Biochemist: The target is single-stranded DNA-binding protein: MALNKVMIIGRLGADPEMRYTANGSAVTEFRVAAGETYTDRGGQRQERTEWFRVVVYERLAEICAQHLTKGRQVYVEGRLQTRSWDGQDGQKHYMTEVIARTVEFLGSARDGGTSDSFDAGAPVGADGAGDIEPDDLPF

The starting minibinder is: GGIVIIDVELRGGRLTVRIRSDEDSRRARAFAREAVELLALEAAGAPDGESHIRLVFPADLSDETFRRVMRIMRRHLREARRRQ

The two are predicted to dock like this:
Amino acid sequence: MALNKVMIIGRLGADPEMRYTANGSAVTEFRVAAGETYTDRGGQRQERTEWFRVVVYERLAEICAQHLTKGRQVYVEGRLQTRSWDGQDGQKHYMTEVIARTVEFLGSARDGGTSDSFDAGAPVGADGAGDIEPDDLPF
Amino acid sequence: GGIVIIDVELRGGRLTVRIRSDEDSRRARAFAREAVELLALEAAGAPDGESHIRLVFPADLSDETFRRVMRIMRRHLREARRRQ
């Protein structure tokens, strides 16, 4: 069985939009932005943002619509799916979406403290694995 | 800064890890290690299949968010091990 999984951390660009299918099942859609500003070679501030359309079904859709708002940070996990439909111009249209299986609502407690847990092995794994440089990976 | 993208792919028995971004490589490596383990567990039942995990996150992730997401990934690893 092949695995195709996408995991995204980002912020909602607008409030979610919930709708219902013909069968009465809830569907919620929202866009998640990942990225920030950077300074290019010429000294100009640039903005690079990757946008992900997220679709959530049924009970999770209701929860997301009730609790998520513009600017909220989320962790989204799901799979990519391309859907198609016929446009009013008679041409087929395609859209790639993340079909979410998991959405965690992230918040921040802004206390400004410094923590050594960034470098600790415990959050990385129970096996006590230390830091690994990309060229040190076994594969 | 900007975006960190990690791709872990298993194809034809070859495992490939690609990390786009040089910011905070320790965090990127931590996520990559968990993703590799998860992919290995989930792909064990399909040796001829292709498997892929992509992680996308902002380069300026807070300590709290990083630890919380690591906790989420470890929960998925436990669930994947239970299915083995």

Structural biologist: Every structure and outcome here is a computed prediction, not a measurement.

Biochemist: The first candidate makes G49E in a binder loop and E64R in helix 2, where neither old residue keeps steady contact with the target. Is it predicted to bind worse than the starting design?

Structural biologist: No, better, so both changes stay. The pose shifts, and Glu49 rests against the target's Ala2, hydrogen-bonding to its backbone. Arg64 lies against the target's Arg110 despite their like charges. The new hydrogen bond is a plausible benefit, but the changes come together.

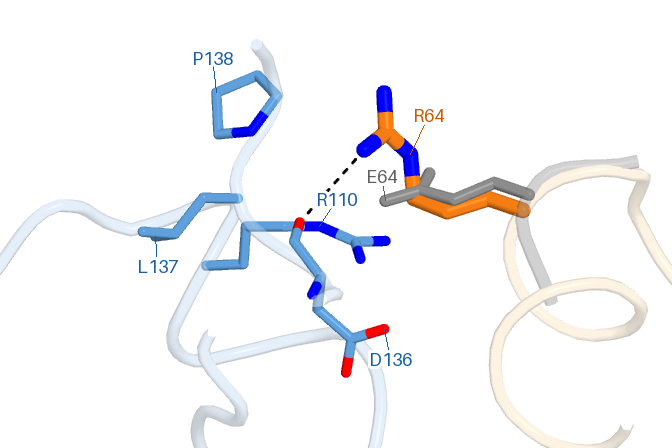
E64R near target Arg110, with the old binder overlaid on the new pose, the old side chain gray, the new one orange and target residues blue. Each close-up shows one of several predicted models, with close polar atoms joined by dashes; the discussion ignores those that don't recur across predictions.

Biochemist: Does R64A, removing that arginine beside the target's Arg110, favour or disfavour binding?

Structural biologist: Neither, as modelled, so Arg64 stays. Ala64 makes no lasting contact. The earlier gain probably owes more to Glu49, or to losing Glu64, than to the arginine itself.

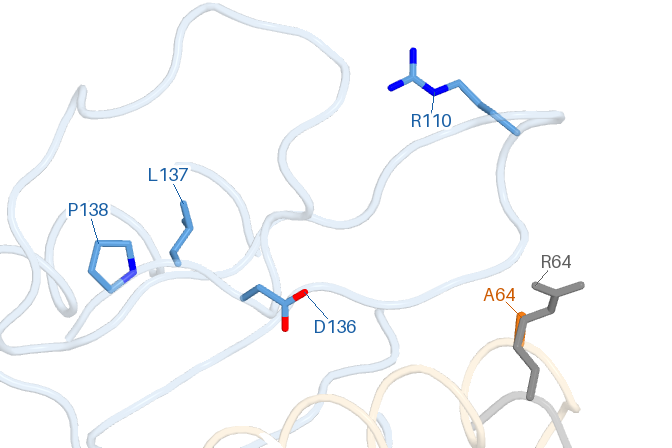
R64A with target Arg110, Asp136, Leu137 and Pro138.

Biochemist: Binder Glu50, in a loop, grazes target Ala2 and Leu3. Arg54, in strand 3, pairs its backbone with target Lys5 and Met7 and touches Val6. With E50S and R54H, would binding remain the same?

Structural biologist: No, it is predicted to decrease, and both are dropped. Ser50 still grazes Ala2 and His54 keeps the arginine's contacts, though binder Val56 loses target Ile8. Such small differences don't clearly explain the decline.

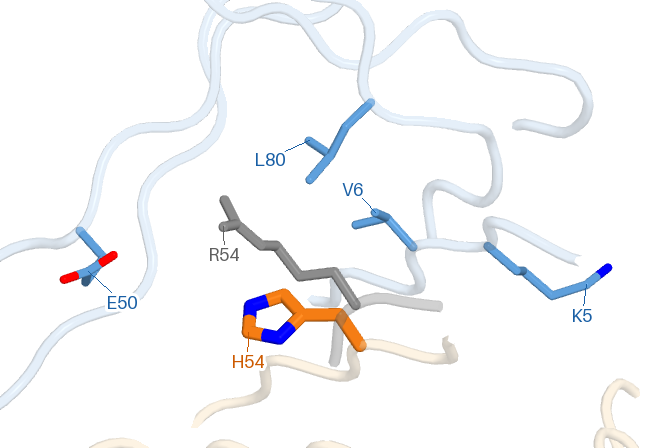
R54H with target Lys5, Val6, Glu50 and Leu80.

Biochemist: Ile3, in the binder's first strand, leans on target Ala34 and Glu50. Is complex formation favoured or disfavoured by I3T?

Structural biologist: Neither in the prediction, so Ile3 remains. Thr3 still touches Glu50 and hydrogen-bonds to the backbone of Ala34, perhaps making up for its smaller nonpolar surface.

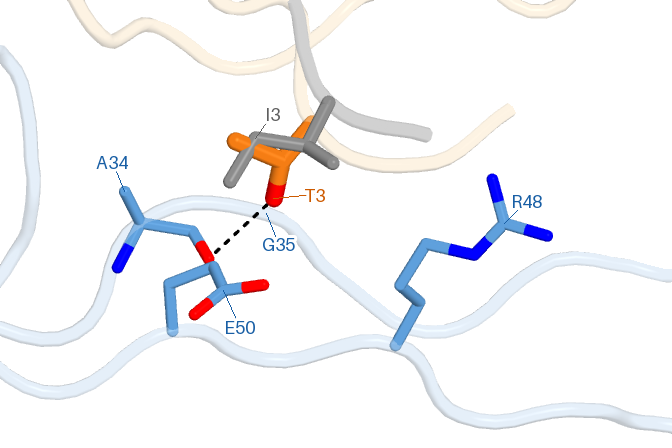
I3T with target Ala34, Gly35, Arg48 and Glu50.

Biochemist: In binder helix 2, Arg68 forms a salt bridge with target Glu104 and touches Leu106, while Ile72 sits against Tyr75. Would R68N with I72S disrupt binding?

Structural biologist: Yes, predicted binding is far worse, and the pair is discarded. The pose moves, Asn68 only brushes target Ser115, and Ser72 hydrogen-bonds to Glu77. Short polar side chains apparently can't replace the salt bridge and nonpolar packing, though either loss could dominate.

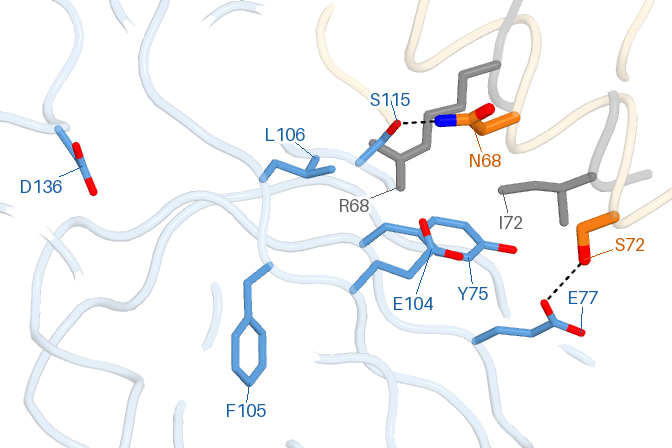
R68N and I72S with target Tyr75, Glu77, Glu104, Leu106 and Ser115.

Biochemist: Further along that helix, His76 hydrogen-bonds to target Glu77. Is binding lower or higher after H76E?

Structural biologist: Higher, by prediction, and this becomes the best design so far. Glu76 hydrogen-bonds to target Tyr75 instead. That bond may outweigh having a negative charge beside Glu77, but charge alone would suggest the opposite result.

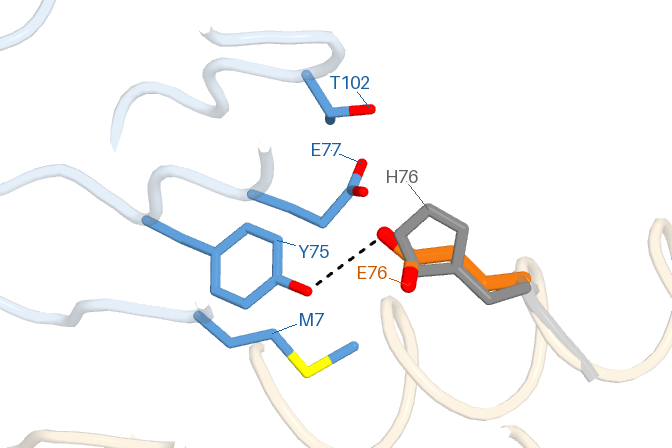
H76E near target Tyr75 and Glu77, with the old binder overlaid on the new pose.

Biochemist: In binder strand 3, Ser51 touches target Leu3 and hydrogen-bonds to its backbone, and Ile53 contacts Leu3 and Lys5. Is a candidate with S51H and I53L worse than the best design so far?

Structural biologist: Yes, it is predicted to be worse, and neither is kept. His51 retains the hydrogen bond and adds target Ala2, while Leu53 adds Met7, so the contacts don't explain it. Possibly leucine suits the strand less well than beta-branched isoleucine.

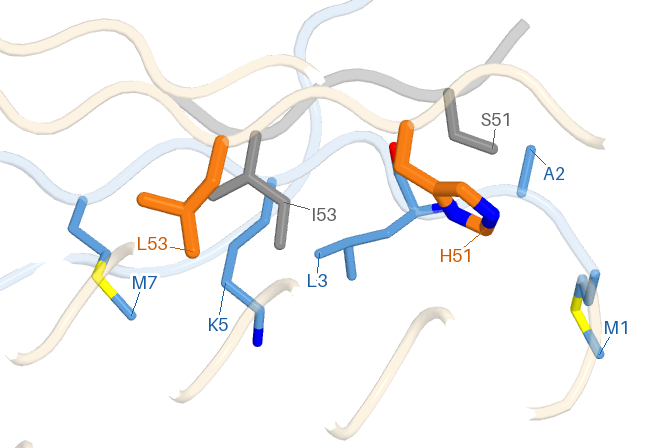
S51H and I53L with target Ala2, Leu3, Lys5 and Met7.

Biochemist: Phe57, in the same strand, rests on target Ile9. Does F57W favour or disfavour binding?

Structural biologist: It strongly disfavours predicted binding, so Phe57 stays. The complex can't be placed with confidence, leaving no new contacts to trust. The larger indole ring may simply not fit.

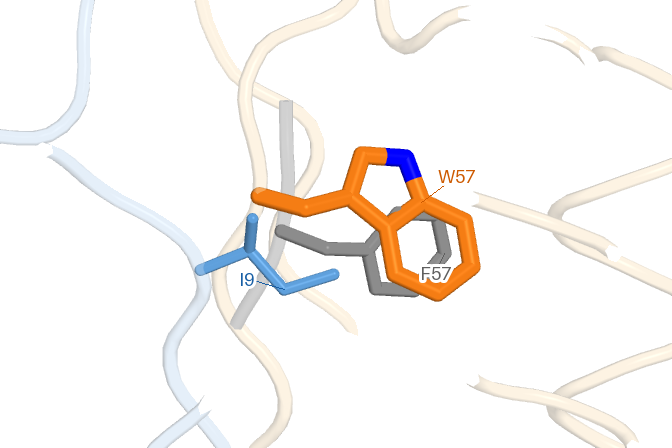
F57W with target Ile9.

Biochemist: Binder His52 pairs its backbone with target Leu3 and Lys5, and Ile53 lies against both. With H52F and I53W, would binding hold steady?

Structural biologist: No, the computed drop is large, and both are rejected. Phe52 keeps the pairing and touches target Leu80, and Trp53 reaches Met7. But the pose shifts, parting binder Leu38 from target Lys5 and binder Arg54 from Val6. The extra bulk may be displacing its neighbours.

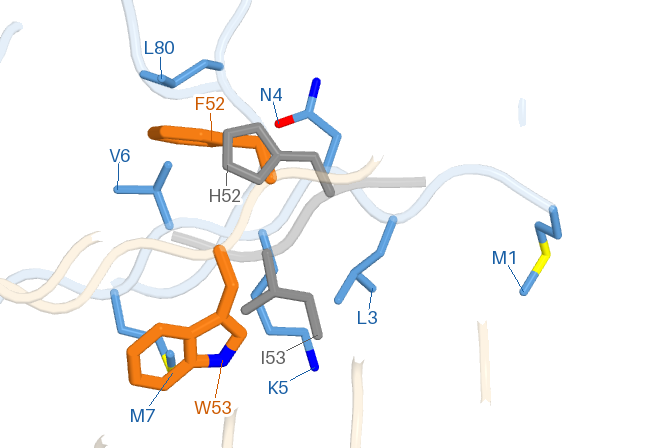
H52F and I53W with target Leu3, Lys5, Val6, Met7 and Leu80.

Biochemist: Phe31, in binder helix 1, has no steady target contact, and Arg64 now just skims target Glu133. Do F31L and R64H favour complex formation?

Structural biologist: They disfavour it in the model and aren't retained. Neither new residue engages the target, and binder Val69 and Glu76 both lose target Tyr75. Since alanine is tolerated at 64, I suspect Leu31 alters the binder's own packing, but it isn't tested alone.

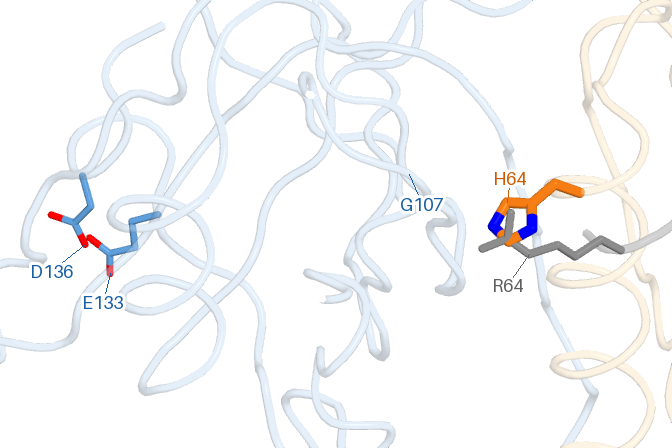
R64H with target Gly107, Glu133 and Asp136.

Biochemist: Ala46, in a binder loop, lightly touches target Ala2, and Leu55 in strand 3 contacts Met7. Would A46F with L55M disrupt binding?

Structural biologist: No, they enhance predicted binding, and both carry forward. Phe46 settles against Ala2, Met55 keeps Met7, and binder Glu42 trades contact with target Leu3 for a salt bridge to Lys5. The ring may cover the target's N-terminus better, or flexible methionine may fit more snugly.

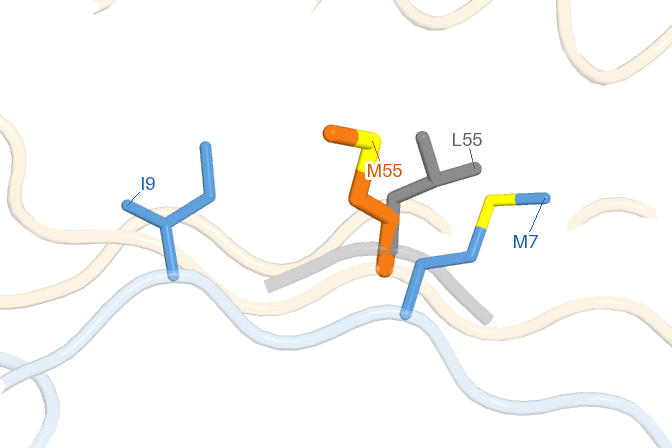
L55M with target Met7 and Ile9.

Biochemist: Next are E42K, at that helix 1 salt bridge, and V69F in helix 2, where valine contacts target Ile9 and Tyr75. Is binding lower or higher?

Structural biologist: Much lower, as computed, so neither stays. Lys42 loses the bridge and touches target Leu3, while Phe69 adds Met7 and the pose shifts. A positive charge near target Lys5 and a crowding ring are both plausible causes.

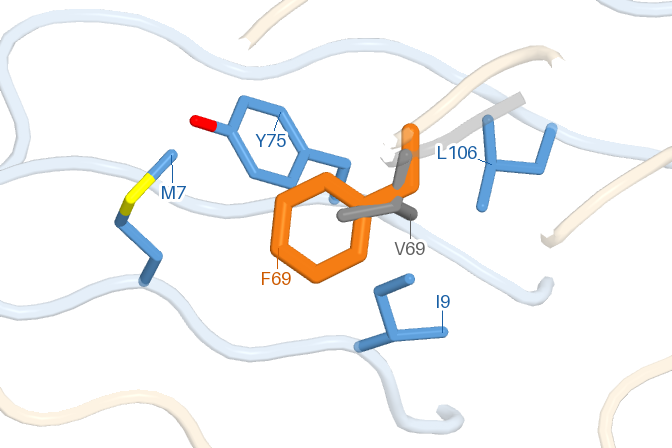
V69F with target Met7, Ile9, Tyr75 and Leu106.

Biochemist: Binder Pro58 ends strand 3 against target Ile9. Arg68 bridges to target Glu104, hydrogen-bonds to the Phe105 backbone and touches Leu106. Is the candidate with P58E and R68K a worse binder?

Structural biologist: Yes, far worse by prediction, and it is set aside. In a shifted pose, Glu58 leaves Ile9 for Ala34. Lys68 keeps the salt bridge but loses Phe105 and Leu106. Arginine may supply more than charge here, though losing proline could also account for the drop.

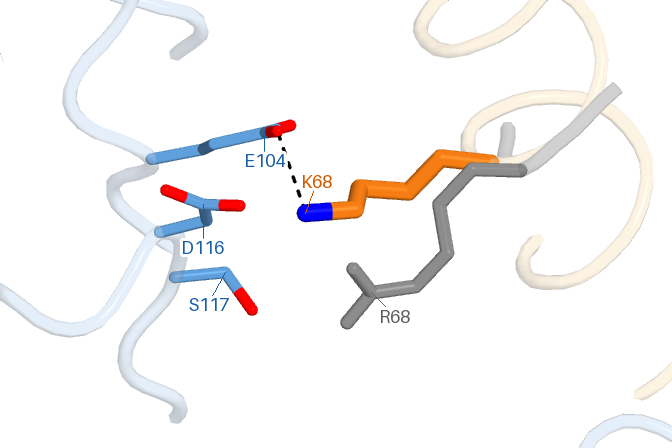
R68K near target Glu104, with the old binder overlaid on the new pose.

Biochemist: Pro58 and Leu61, in the following binder loop, both touch target Ile9. Do P58K and L61Q favour or disfavour binding?

Structural biologist: They heavily disfavour it in the prediction, and both are dropped. Lys58 moves to target Gly35, while Gln61 stays on Ile9 and hydrogen-bonds to Gln73. With either charge at 58, contact with Ile9 goes, suggesting that a nonpolar cover matters, though neither replacement comes alone.

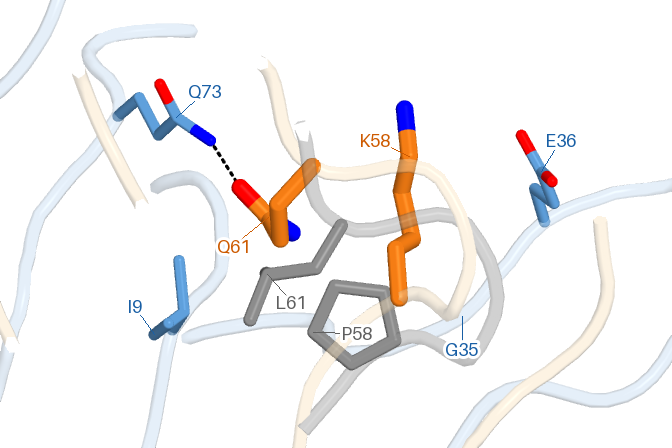
P58K and L61Q with target Ile9, Gly35, Glu36 and Gln73.

Biochemist: Binder Ile3 now spans target Ala34, Gly35, Arg48, Thr49 and Glu50, and the binder's own Glu50 pairs its backbone with target Ala2. With I3L and E50R, would binding remain the same?

Structural biologist: Yes, about the same as modelled, so the best design so far stands. Leu3 keeps only Ala34 and Arg48. Arg50 preserves the pairing and touches target Met1. A backbone bond needs no particular side chain, which may explain why the charge reversal is tolerated.

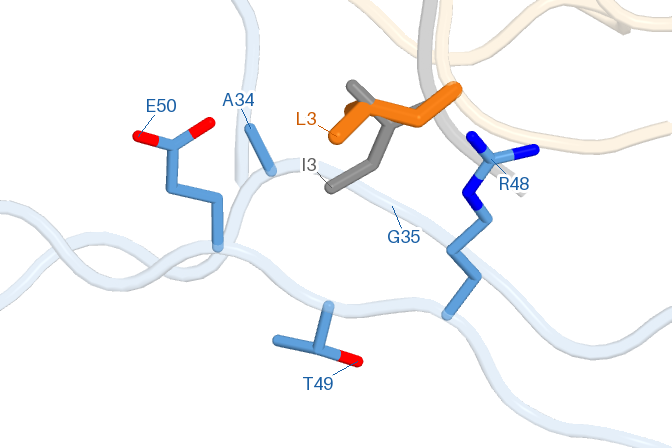
I3L with target Ala34, Gly35, Arg48, Thr49 and Glu50.

Biochemist: Now the same I3L comes with L38Y in helix 1, where leucine touches target Lys5. Is complex formation favoured or disfavoured?

Structural biologist: Neither, by prediction, and they aren't adopted. Leu3 again holds just Ala34 and Arg48. Tyr38 contacts target Leu3 and Lys5, and binder Phe46 gains Met1, but binder Glu42 loses its salt bridge. Either the added packing compensates or that bridge contributes little.

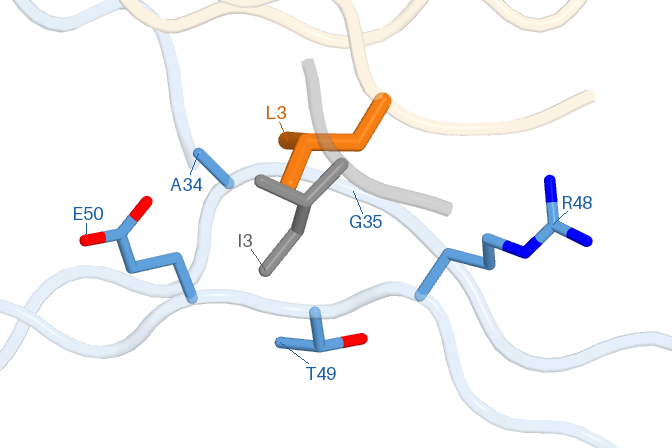
I3L, from the candidate with L38Y, beside target Ala34, Gly35, Arg48, Thr49 and Glu50.

Biochemist: Which design is best overall?

Structural biologist: The one carrying A46F, G49E, L55M, E64R and H76E. It has a confidently modelled interface and is predicted to bind far better than the start: GGIVIIDVELRGGRLTVRIRSDEDSRRARAFAREAVELLALEAAGFPDEESHIRMVFPADLSDRTFRRVMRIMRRELREARRRQ

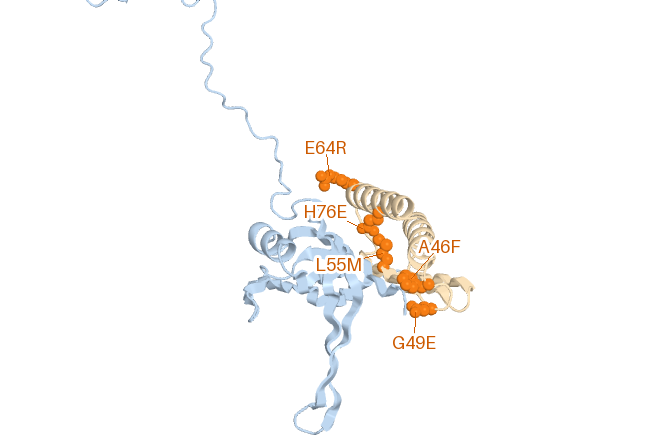
The final complex, with the target pale blue, the binder pale orange and side chains that differ from the start as orange spheres.

Biochemist: What does this target want from a binder?

Structural biologist: The predictions favour a strand whose backbone, at binder positions 52, 54 and 56, pairs with target Leu3, Lys5, Met7 and Ile9. Around it they favour nonpolar side chains of the right size: Ile53 and Met55 at target Met7, and Phe57, Pro58, Leu61 and Val69 at Ile9. In helix 2, they favour Ile72 against target Tyr75, Arg68 reaching Glu104 and the Phe105 backbone, and glutamate over histidine at 76, although its bond to Tyr75 is absent from the final model. Binder Phe46 and Glu49 cover target Ala2, while positions 3, 50 and 64 tolerate some variation.

The predictions argue against tryptophan at 57 and, less directly because those changes come in pairs, against large rings at 53 or 69, charges at 58, and shorter polar residues at 68 and 72. Extra contacts alone are no sign of better predicted binding.